# Shaping a nanobody against a DUF4258 protein

A methionine on one of the target's helices is the landmark of this site, with an arginine beside it and a β-strand nearby. The target is a DUF4258 domain-containing protein from Actinomycetes, and the binder is a nanobody. All structures and binding outcomes here are computed predictions, not assay results.

Target: MWHHLCYGFEVKIVRTTHFQQEQAADEITESEIALAWMRPELERESQDHPGAVVRTATVPDGSRVTVVGRSSSETLIFITTWRH

Starting nanobody: EVQLVESGGGLVQPGGSLRLSCAASGRSVSILVVGWFRQAPGQEREFVALIIPDDGTPDYSDSAKGRFTISRDNAKNTVYLQMNSLKPEDTGVYFCAAFLEDGELSLYWGQGTQVTVSS

The predicted pose of the binder on its target:
């Protein structure tokens, strides 16, 4: 839809209540979420959340962070996250 | 609300250099995770480099390491990608992307700038 145009665009990110609870519990920063999503070291389809992708990256303090998200053309839903 | 405008693409011979610019508006690049991605025709968009908001620590893909340098100029609200030792496989549309973390998360993409490496 949008992706073939020469113009810039926004993808809205919706964090579920569960994601926010897990983010707070593991003290995961927005930058760490961005790193896991933008440059994952591991990526696979989620078994527990149909249509979702699991992305894992090492963040600057050396720990690993995983983000599970489901993409549509204009929205990215963040379902859960955790620190390893 | 955040806009990203890429520039600096062009046609260059193998071994040449280009500097890409990503000019941001609406928010300071100092609070964004800013990255460069590229896409060749018929291929998926791939990560090239990013820079984080804190101390500006860069991170690079394997193909970019040693040849490309990402940097941030807060005064000009611009992120740069210096590309050296360019190869034909670097050909593609280069997109700037930013992750905003000001209370809400959003992912913004620029329009892209074409880089063509050809003899």
């Amino acid at each position: 839809m949008w992706h073939h145009l020469c113009y810039g665009f926004e993808v809205k990110i919706v964090r579920t209540t569960h994601f926010q609870q897990e983010q707070a519990a593991d003290e995961i920063t927005e930058s760490e979420i961005a790193l896991a999503w933008m440059r994952p070291e591991l990526e696979r389809e989620s078994q527990d959340h149909p249509g979702a992708v699991v992305r894992t990256a090492t963040v600057p303090d050396g720990s690993r962070v995983t983000v599970v998200g489901r993409s549509s053309s204009e929205t990215l839903i963040f379902i859960t996250t955790w620190r390893h | 609300e955040v806009q990203l405008v890429e520039s600096g693409g062009g046609l260059v011979q193998p071994g040449g250099s280009l500097r890409l610019s990503c000019a941001a508006s609406g928010r300071s690049v100092s609070i964004l995770v800013v990255g460069w991605f590229r896409q060749a025709p018929g291929q998926e968009r791939e990560f090239v480099a990013l820079i984080i908001p804190d101390d500006g620590t860069p991170d690079y893909s394997d193909s970019a390491k040693g040849r490309f340098t990402i940097s941030r100029d807060n005064a000009k609200n611009t992120v740069y990608l210096q590309m050296n030792s360019l190869k034909p496989e670097d050909t593609g549309v280069y997109f700037c992307a930013a992750f905003l973390e000001d209370g809400e998360l959003s992912l913004y993409w620029g329009q892209g700038t074409q880089v063509t490496v050809s003899s």

Numbering is sequential along each chain. Each mutant is compared with the parent sequence, the best design up to that point.

## L107N

Problem: In CDR3, binder L107 forms a backbone hydrogen bond with target V11. What does asparagine do here?

Solution: The predicted effect is strongly negative, and no reliable complex emerges. Asparagine keeps the same backbone, so the likely cost is a polar side chain in greasy surroundings.

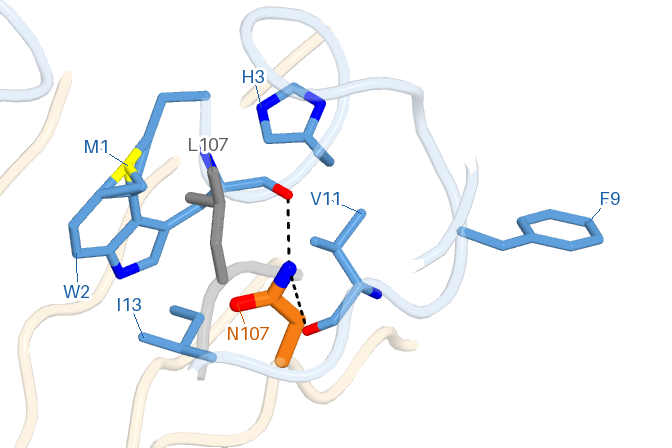
L107N near target F9, V11 and I13, with the old side chain gray, the new one orange and target residues blue. The close-ups each come from a single predicted structure, whose polar contacts are dashed; the text counts only contacts that most of the models share.

## P58T

Problem: Binder P58, in CDR2, has no lasting target contact. Does threonine change anything?

Solution: It has a negative predicted effect. T58 also stays off the target, although the backbone of binder Y60 gains a hydrogen bond to target R39. The contacts do not explain the decline.

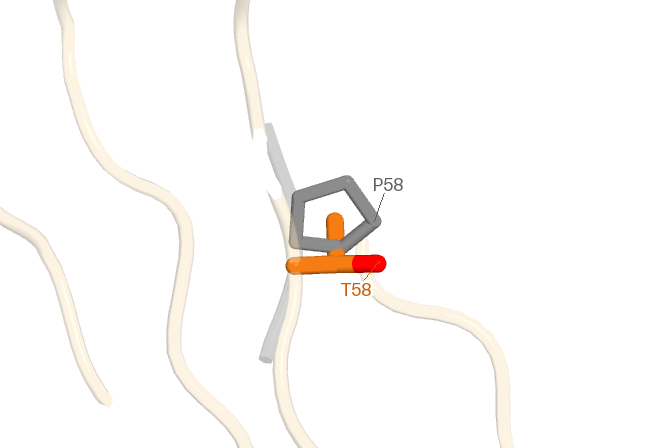
P58T, with no target residue close enough to draw.

## G35W/S106M

Problem: Binder G35 grazes target M38, while binder S106 packs against and hydrogen-bonds to target E10. How do tryptophan and methionine fare?

Solution: Together their predicted effect is sharply negative, leaving the binding mode uncertain. Tryptophan may crowd M38, and methionine cannot replace the hydroxyl's bond, but the two contributions cannot be separated.

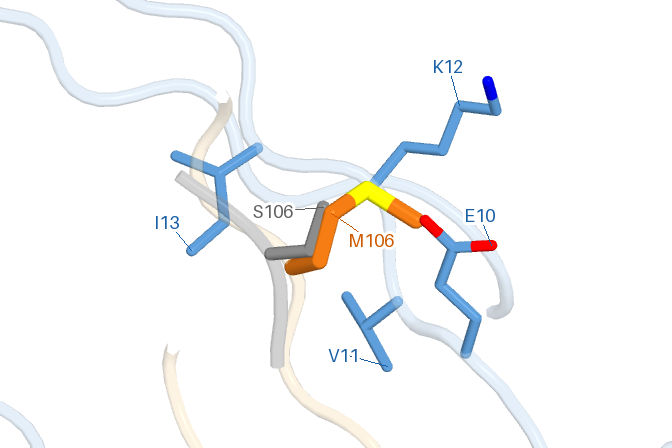
S106M laid onto the earlier pose, near target E10, V11 and K12.

## G35I

Problem: What if isoleucine alone replaces binder G35, the CDR1 residue that skims target M38?

Solution: The predicted effect is heavily negative, with no dependable pose. Both mutants at this position suggest little room for a bulky side chain.

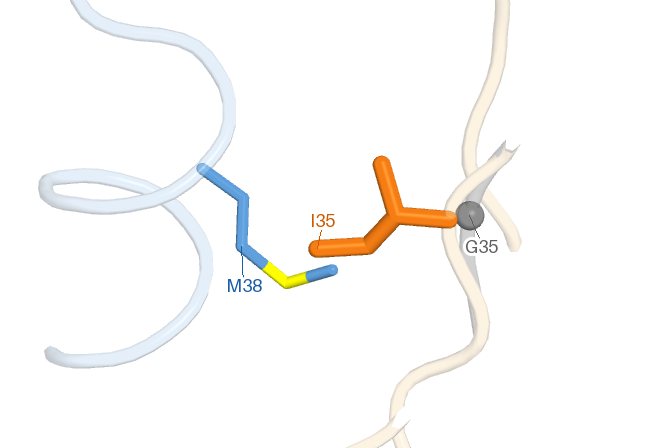
G35I laid onto the earlier pose, beside target M38.

## L50F

Problem: Binder L50, in CDR2, rests against target L35 and R39. What happens with phenylalanine?

Solution: A large negative effect is predicted, and the nanobody finds no convincing placement. The rigid ring probably fits this space less well than leucine.

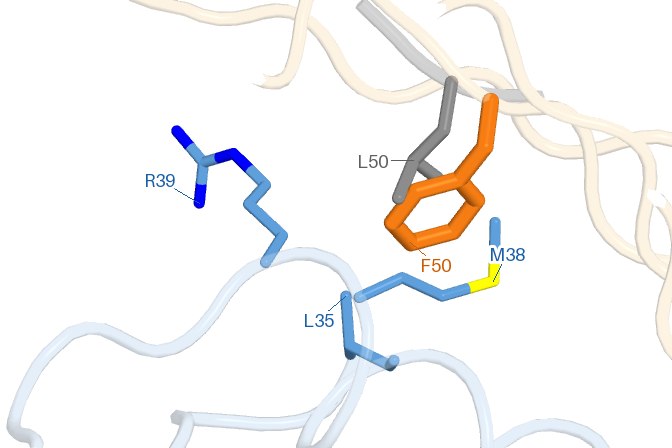
L50F near target L35, M38 and R39.

## I52F

Problem: Binder I52 also leans on target L35. How does an aromatic ring compare?

Solution: Its predicted effect is strongly negative. With no trustworthy complex to inspect, crowding against the helix is only a plausible explanation.

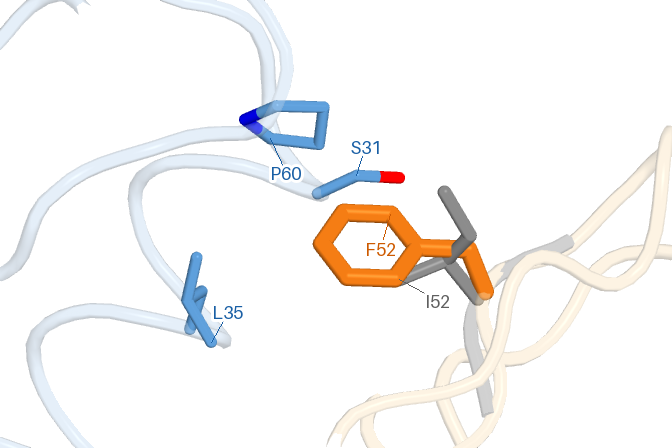
I52F near target S31, L35 and P60.

## L107D

Problem: Binder L107 pairs its backbone with target V11. What follows from aspartate?

Solution: The effect is predicted to be severely negative, and the pose is unresolved. Burying a charge among hydrophobic residues is costly, which fits the asparagine result.

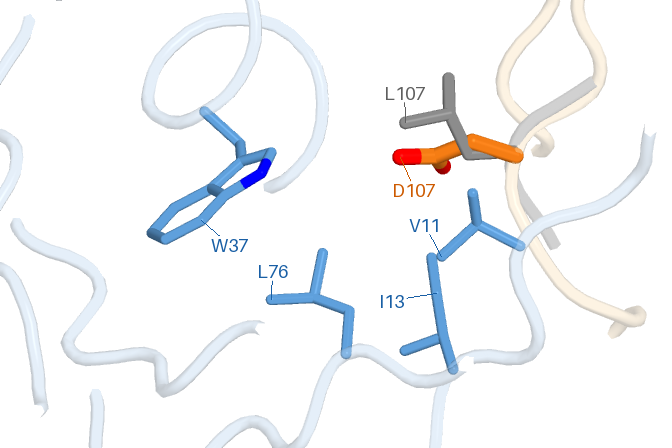
L107D laid onto the earlier pose, near target V11, I13, W37 and L76.

## D59I/F99L

Problem: Binder D59 forms a salt bridge with target R39, and binder F99 contacts target I13, A34, M38 and F78. What do two aliphatic replacements do?

Solution: The pair has a strongly negative predicted effect and yields no credible pose. Losing the charge, shrinking the hydrophobic contact or both could be responsible.

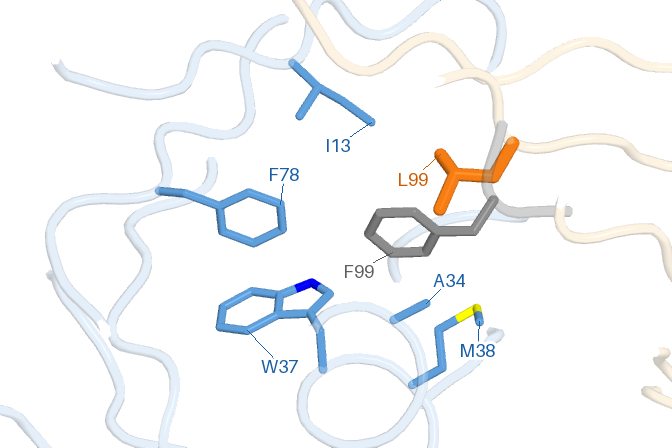
F99L near target I13, A34, W37, M38 and F78.

## Y108P

Problem: Binder Y108 lies against target E10. How does proline behave here?

Solution: The predicted effect is very negative, with no settled complex. Proline probably distorts the stretch where binder L107 and W109 pair with target V11 and F9.

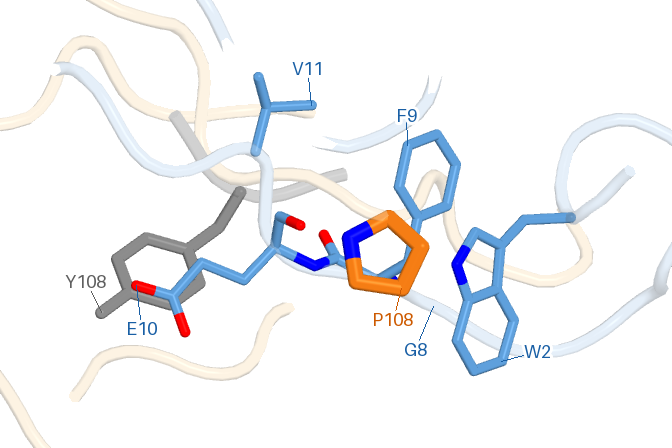
Y108P laid onto the earlier pose, near target F9, E10 and V11.

## L105F

Problem: Binder L105 touches target I13, R15, E30, I33 and F78. What difference does phenylalanine make?

Solution: The predicted effect is neutral, so the parent sequence stays. F105 touches the same residues, while binder E101 loses its hydrogen bond to the target S31 backbone. This patch seems to accept a ring without rewarding it.

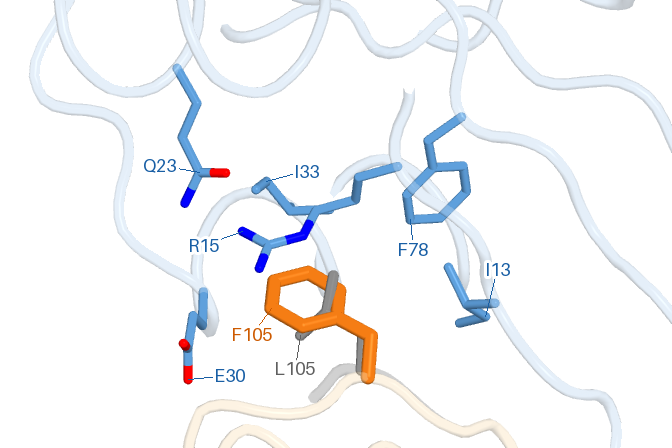
L105F among target I13, R15, E30, I33 and F78.

## L50W/D59W

Problem: Binder L50 contacts target L35 and R39, and binder D59 pairs with that arginine's charge. What comes of two tryptophans?

Solution: Their joint predicted effect is deeply negative, and no pose is reliable. Crowding would fit the L50F result, but the salt bridge partner is also gone.

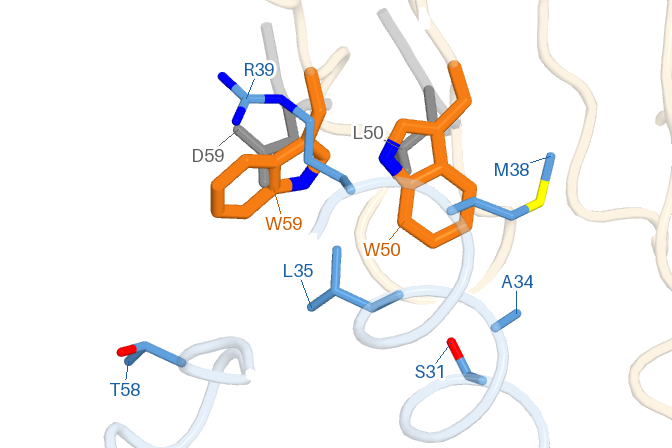
L50W/D59W near target L35, M38 and R39.

## F99M/L107Y

Problem: Binder F99 sits against target I13, A34, M38 and F78, and binder L107 bonds to the target V11 backbone. How do methionine and tyrosine compare?

Solution: The predicted effect is negligible, and neither is kept. M99 contacts target A34, W37 and M38. Y107 retains the backbone bond and packs against target V11, I13, W37, M38 and L76. The ring may compensate for the one removed at 99, though binder E101 and S106 each lose a hydrogen bond.

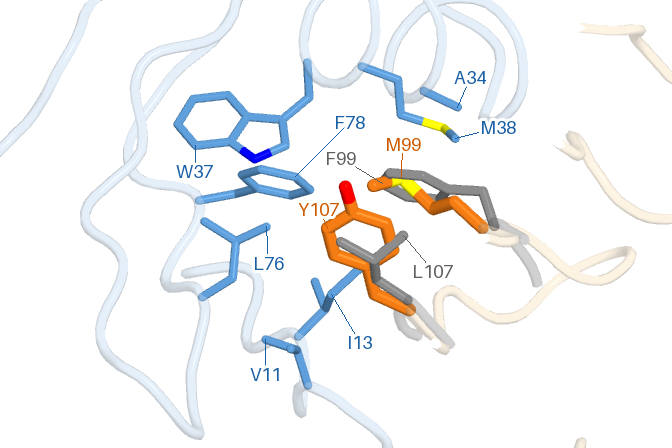
F99M/L107Y near target V11, I13, A34, W37, M38 and L76.

## G103W

Problem: Binder G103, in CDR3, only brushes target R15. What does tryptophan bring?

Solution: A large negative effect is predicted. Backbone hydrogen bonds appear from W103 to target R15 and from binder L105 to target I13. However, L105 leaves target I33, and binder E101 loses its bond to the target S31 backbone. The loop may need glycine's flexibility.

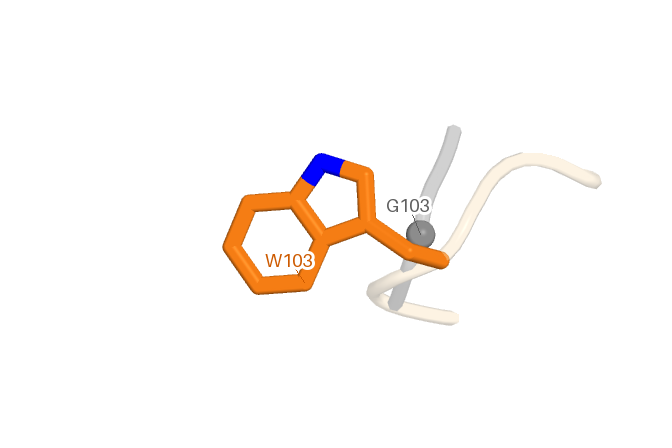
G103W, with no target residue near enough to show.

## S28T

Problem: Binder S28, in CDR1, makes no persistent target contact. What does threonine's extra methyl do?

Solution: The predicted effect is strongly positive, and this mutant becomes the parent sequence. T28 makes no steady contact either. Binder L32 now reaches target E30, binder L107 packs against target V11, and the binder Y60 backbone bonds to target R39. Packing is lost from binder V33, D59 and E101 to target S31, R39 and E30, respectively. An indirect change in loop shape is a possible cause.

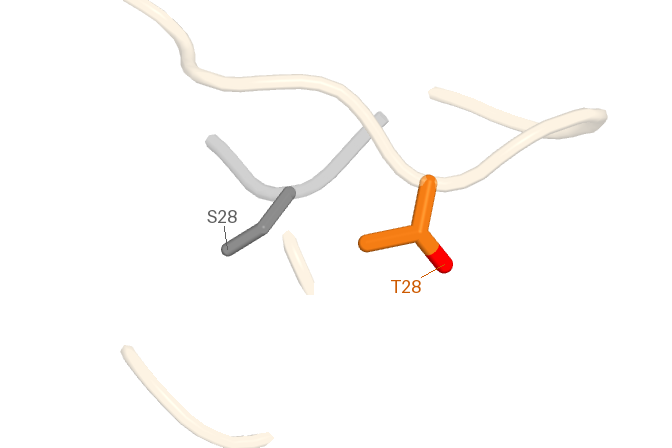
S28T with the old binder laid onto the new pose, and no target residue close enough to draw.

## S106R

Problem: Binder S106 hydrogen-bonds to target E10. What changes with arginine?

Solution: The predicted effect is essentially nil, and serine stays. R106 forms a salt bridge with E10, perhaps merely trading one exposed polar contact for another. Binder L32 and L107 gain contacts with target S31 and I13, while binder L105 leaves target R15.

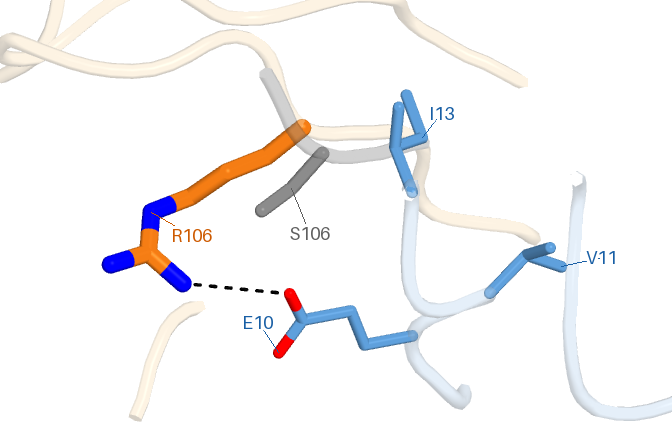
S106R near target E10, V11 and I13.

## L32Y

Problem: Binder L32 rests on target E30. How does tyrosine fare?

Solution: With a positive predicted effect, it joins S28T in the parent sequence. Y32 covers target E30 and S31, and its polar-tipped ring may suit them better than leucine. Binder L105 gains a backbone bond with target I13, binder L107 shifts its packing from target V11 to M38, and binder F99 leaves target W37.

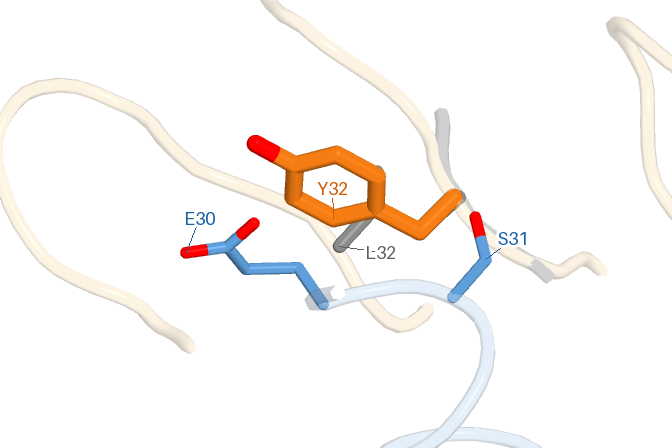
L32Y beside target E30 and S31.

## P53M/D55S

Problem: In CDR2, binder P53 has no stable target contact, and binder D55 just grazes target P60. What do methionine and serine do?

Solution: The predicted effect is positive, and both are kept. Neither holds a steady contact, but binder I52 reaches target P60 and binder V33 regains target S31, which binder Y32 releases. The loop may settle differently, though neither substitution can be credited alone.

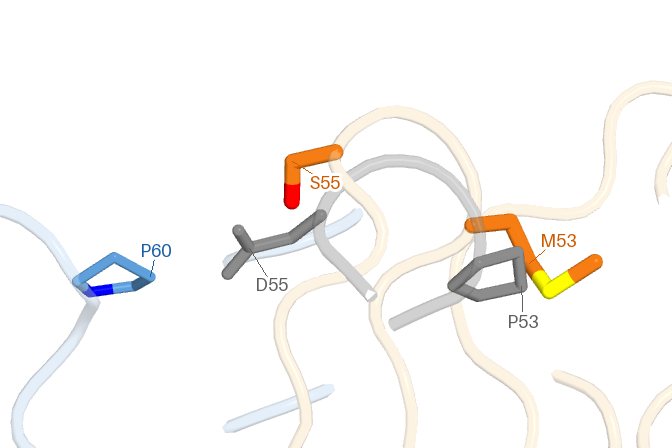
P53M/D55S near target P60.

## S28T/L32Y/P53M/D55S

The best design overall carries these four substitutions. Its predicted binding is far better than that of the starting nanobody, and its interface is modelled with confidence.

Final nanobody: EVQLVESGGGLVQPGGSLRLSCAASGRTVSIYVVGWFRQAPGQEREFVALIIMDSGTPDYSDSAKGRFTISRDNAKNTVYLQMNSLKPEDTGVYFCAAFLEDGELSLYWGQGTQVTVSS

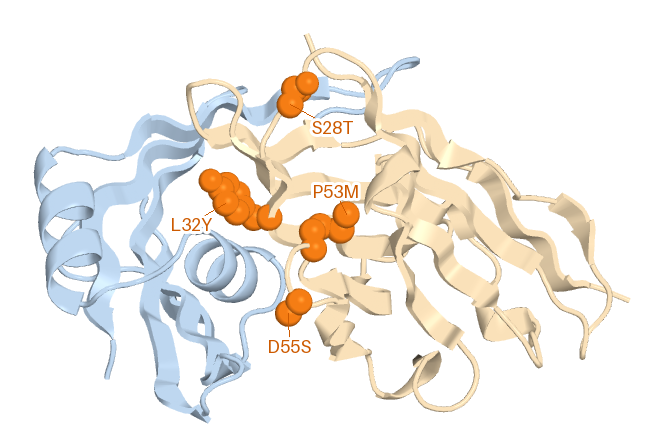
The whole final complex, with the target pale blue, the binder pale orange and side chains that differ from the start as orange spheres.

## What the target wants

The predictions favor a binder that pairs with the target's strand and wraps its helix. Binder L105, L107 and W109 form backbone bonds with target I13, V11 and F9. Position 105 accepts leucine or phenylalanine. Position 107 favors a largely hydrophobic side chain, either leucine or, alongside F99M, tyrosine. Serine or arginine at 106 suits target E10.

On the helix, hydrophobic binder V33, F37, F99 and L107 surround target M38, while aliphatic L50 and I52 cover target L35. Binder Y32 lies on target E30. Binder D59 offers target R39 a negative charge, although its importance is never tested alone.

The predictions disfavor bulk at binder 35 and 103, aromatic rings at 50 and 52, asparagine or aspartate at 107, proline at 108 and threonine at 58. They favor keeping that contacting core and refining the edges of CDR1 and CDR2, where even a residue off the interface, such as T28, can improve predicted binding.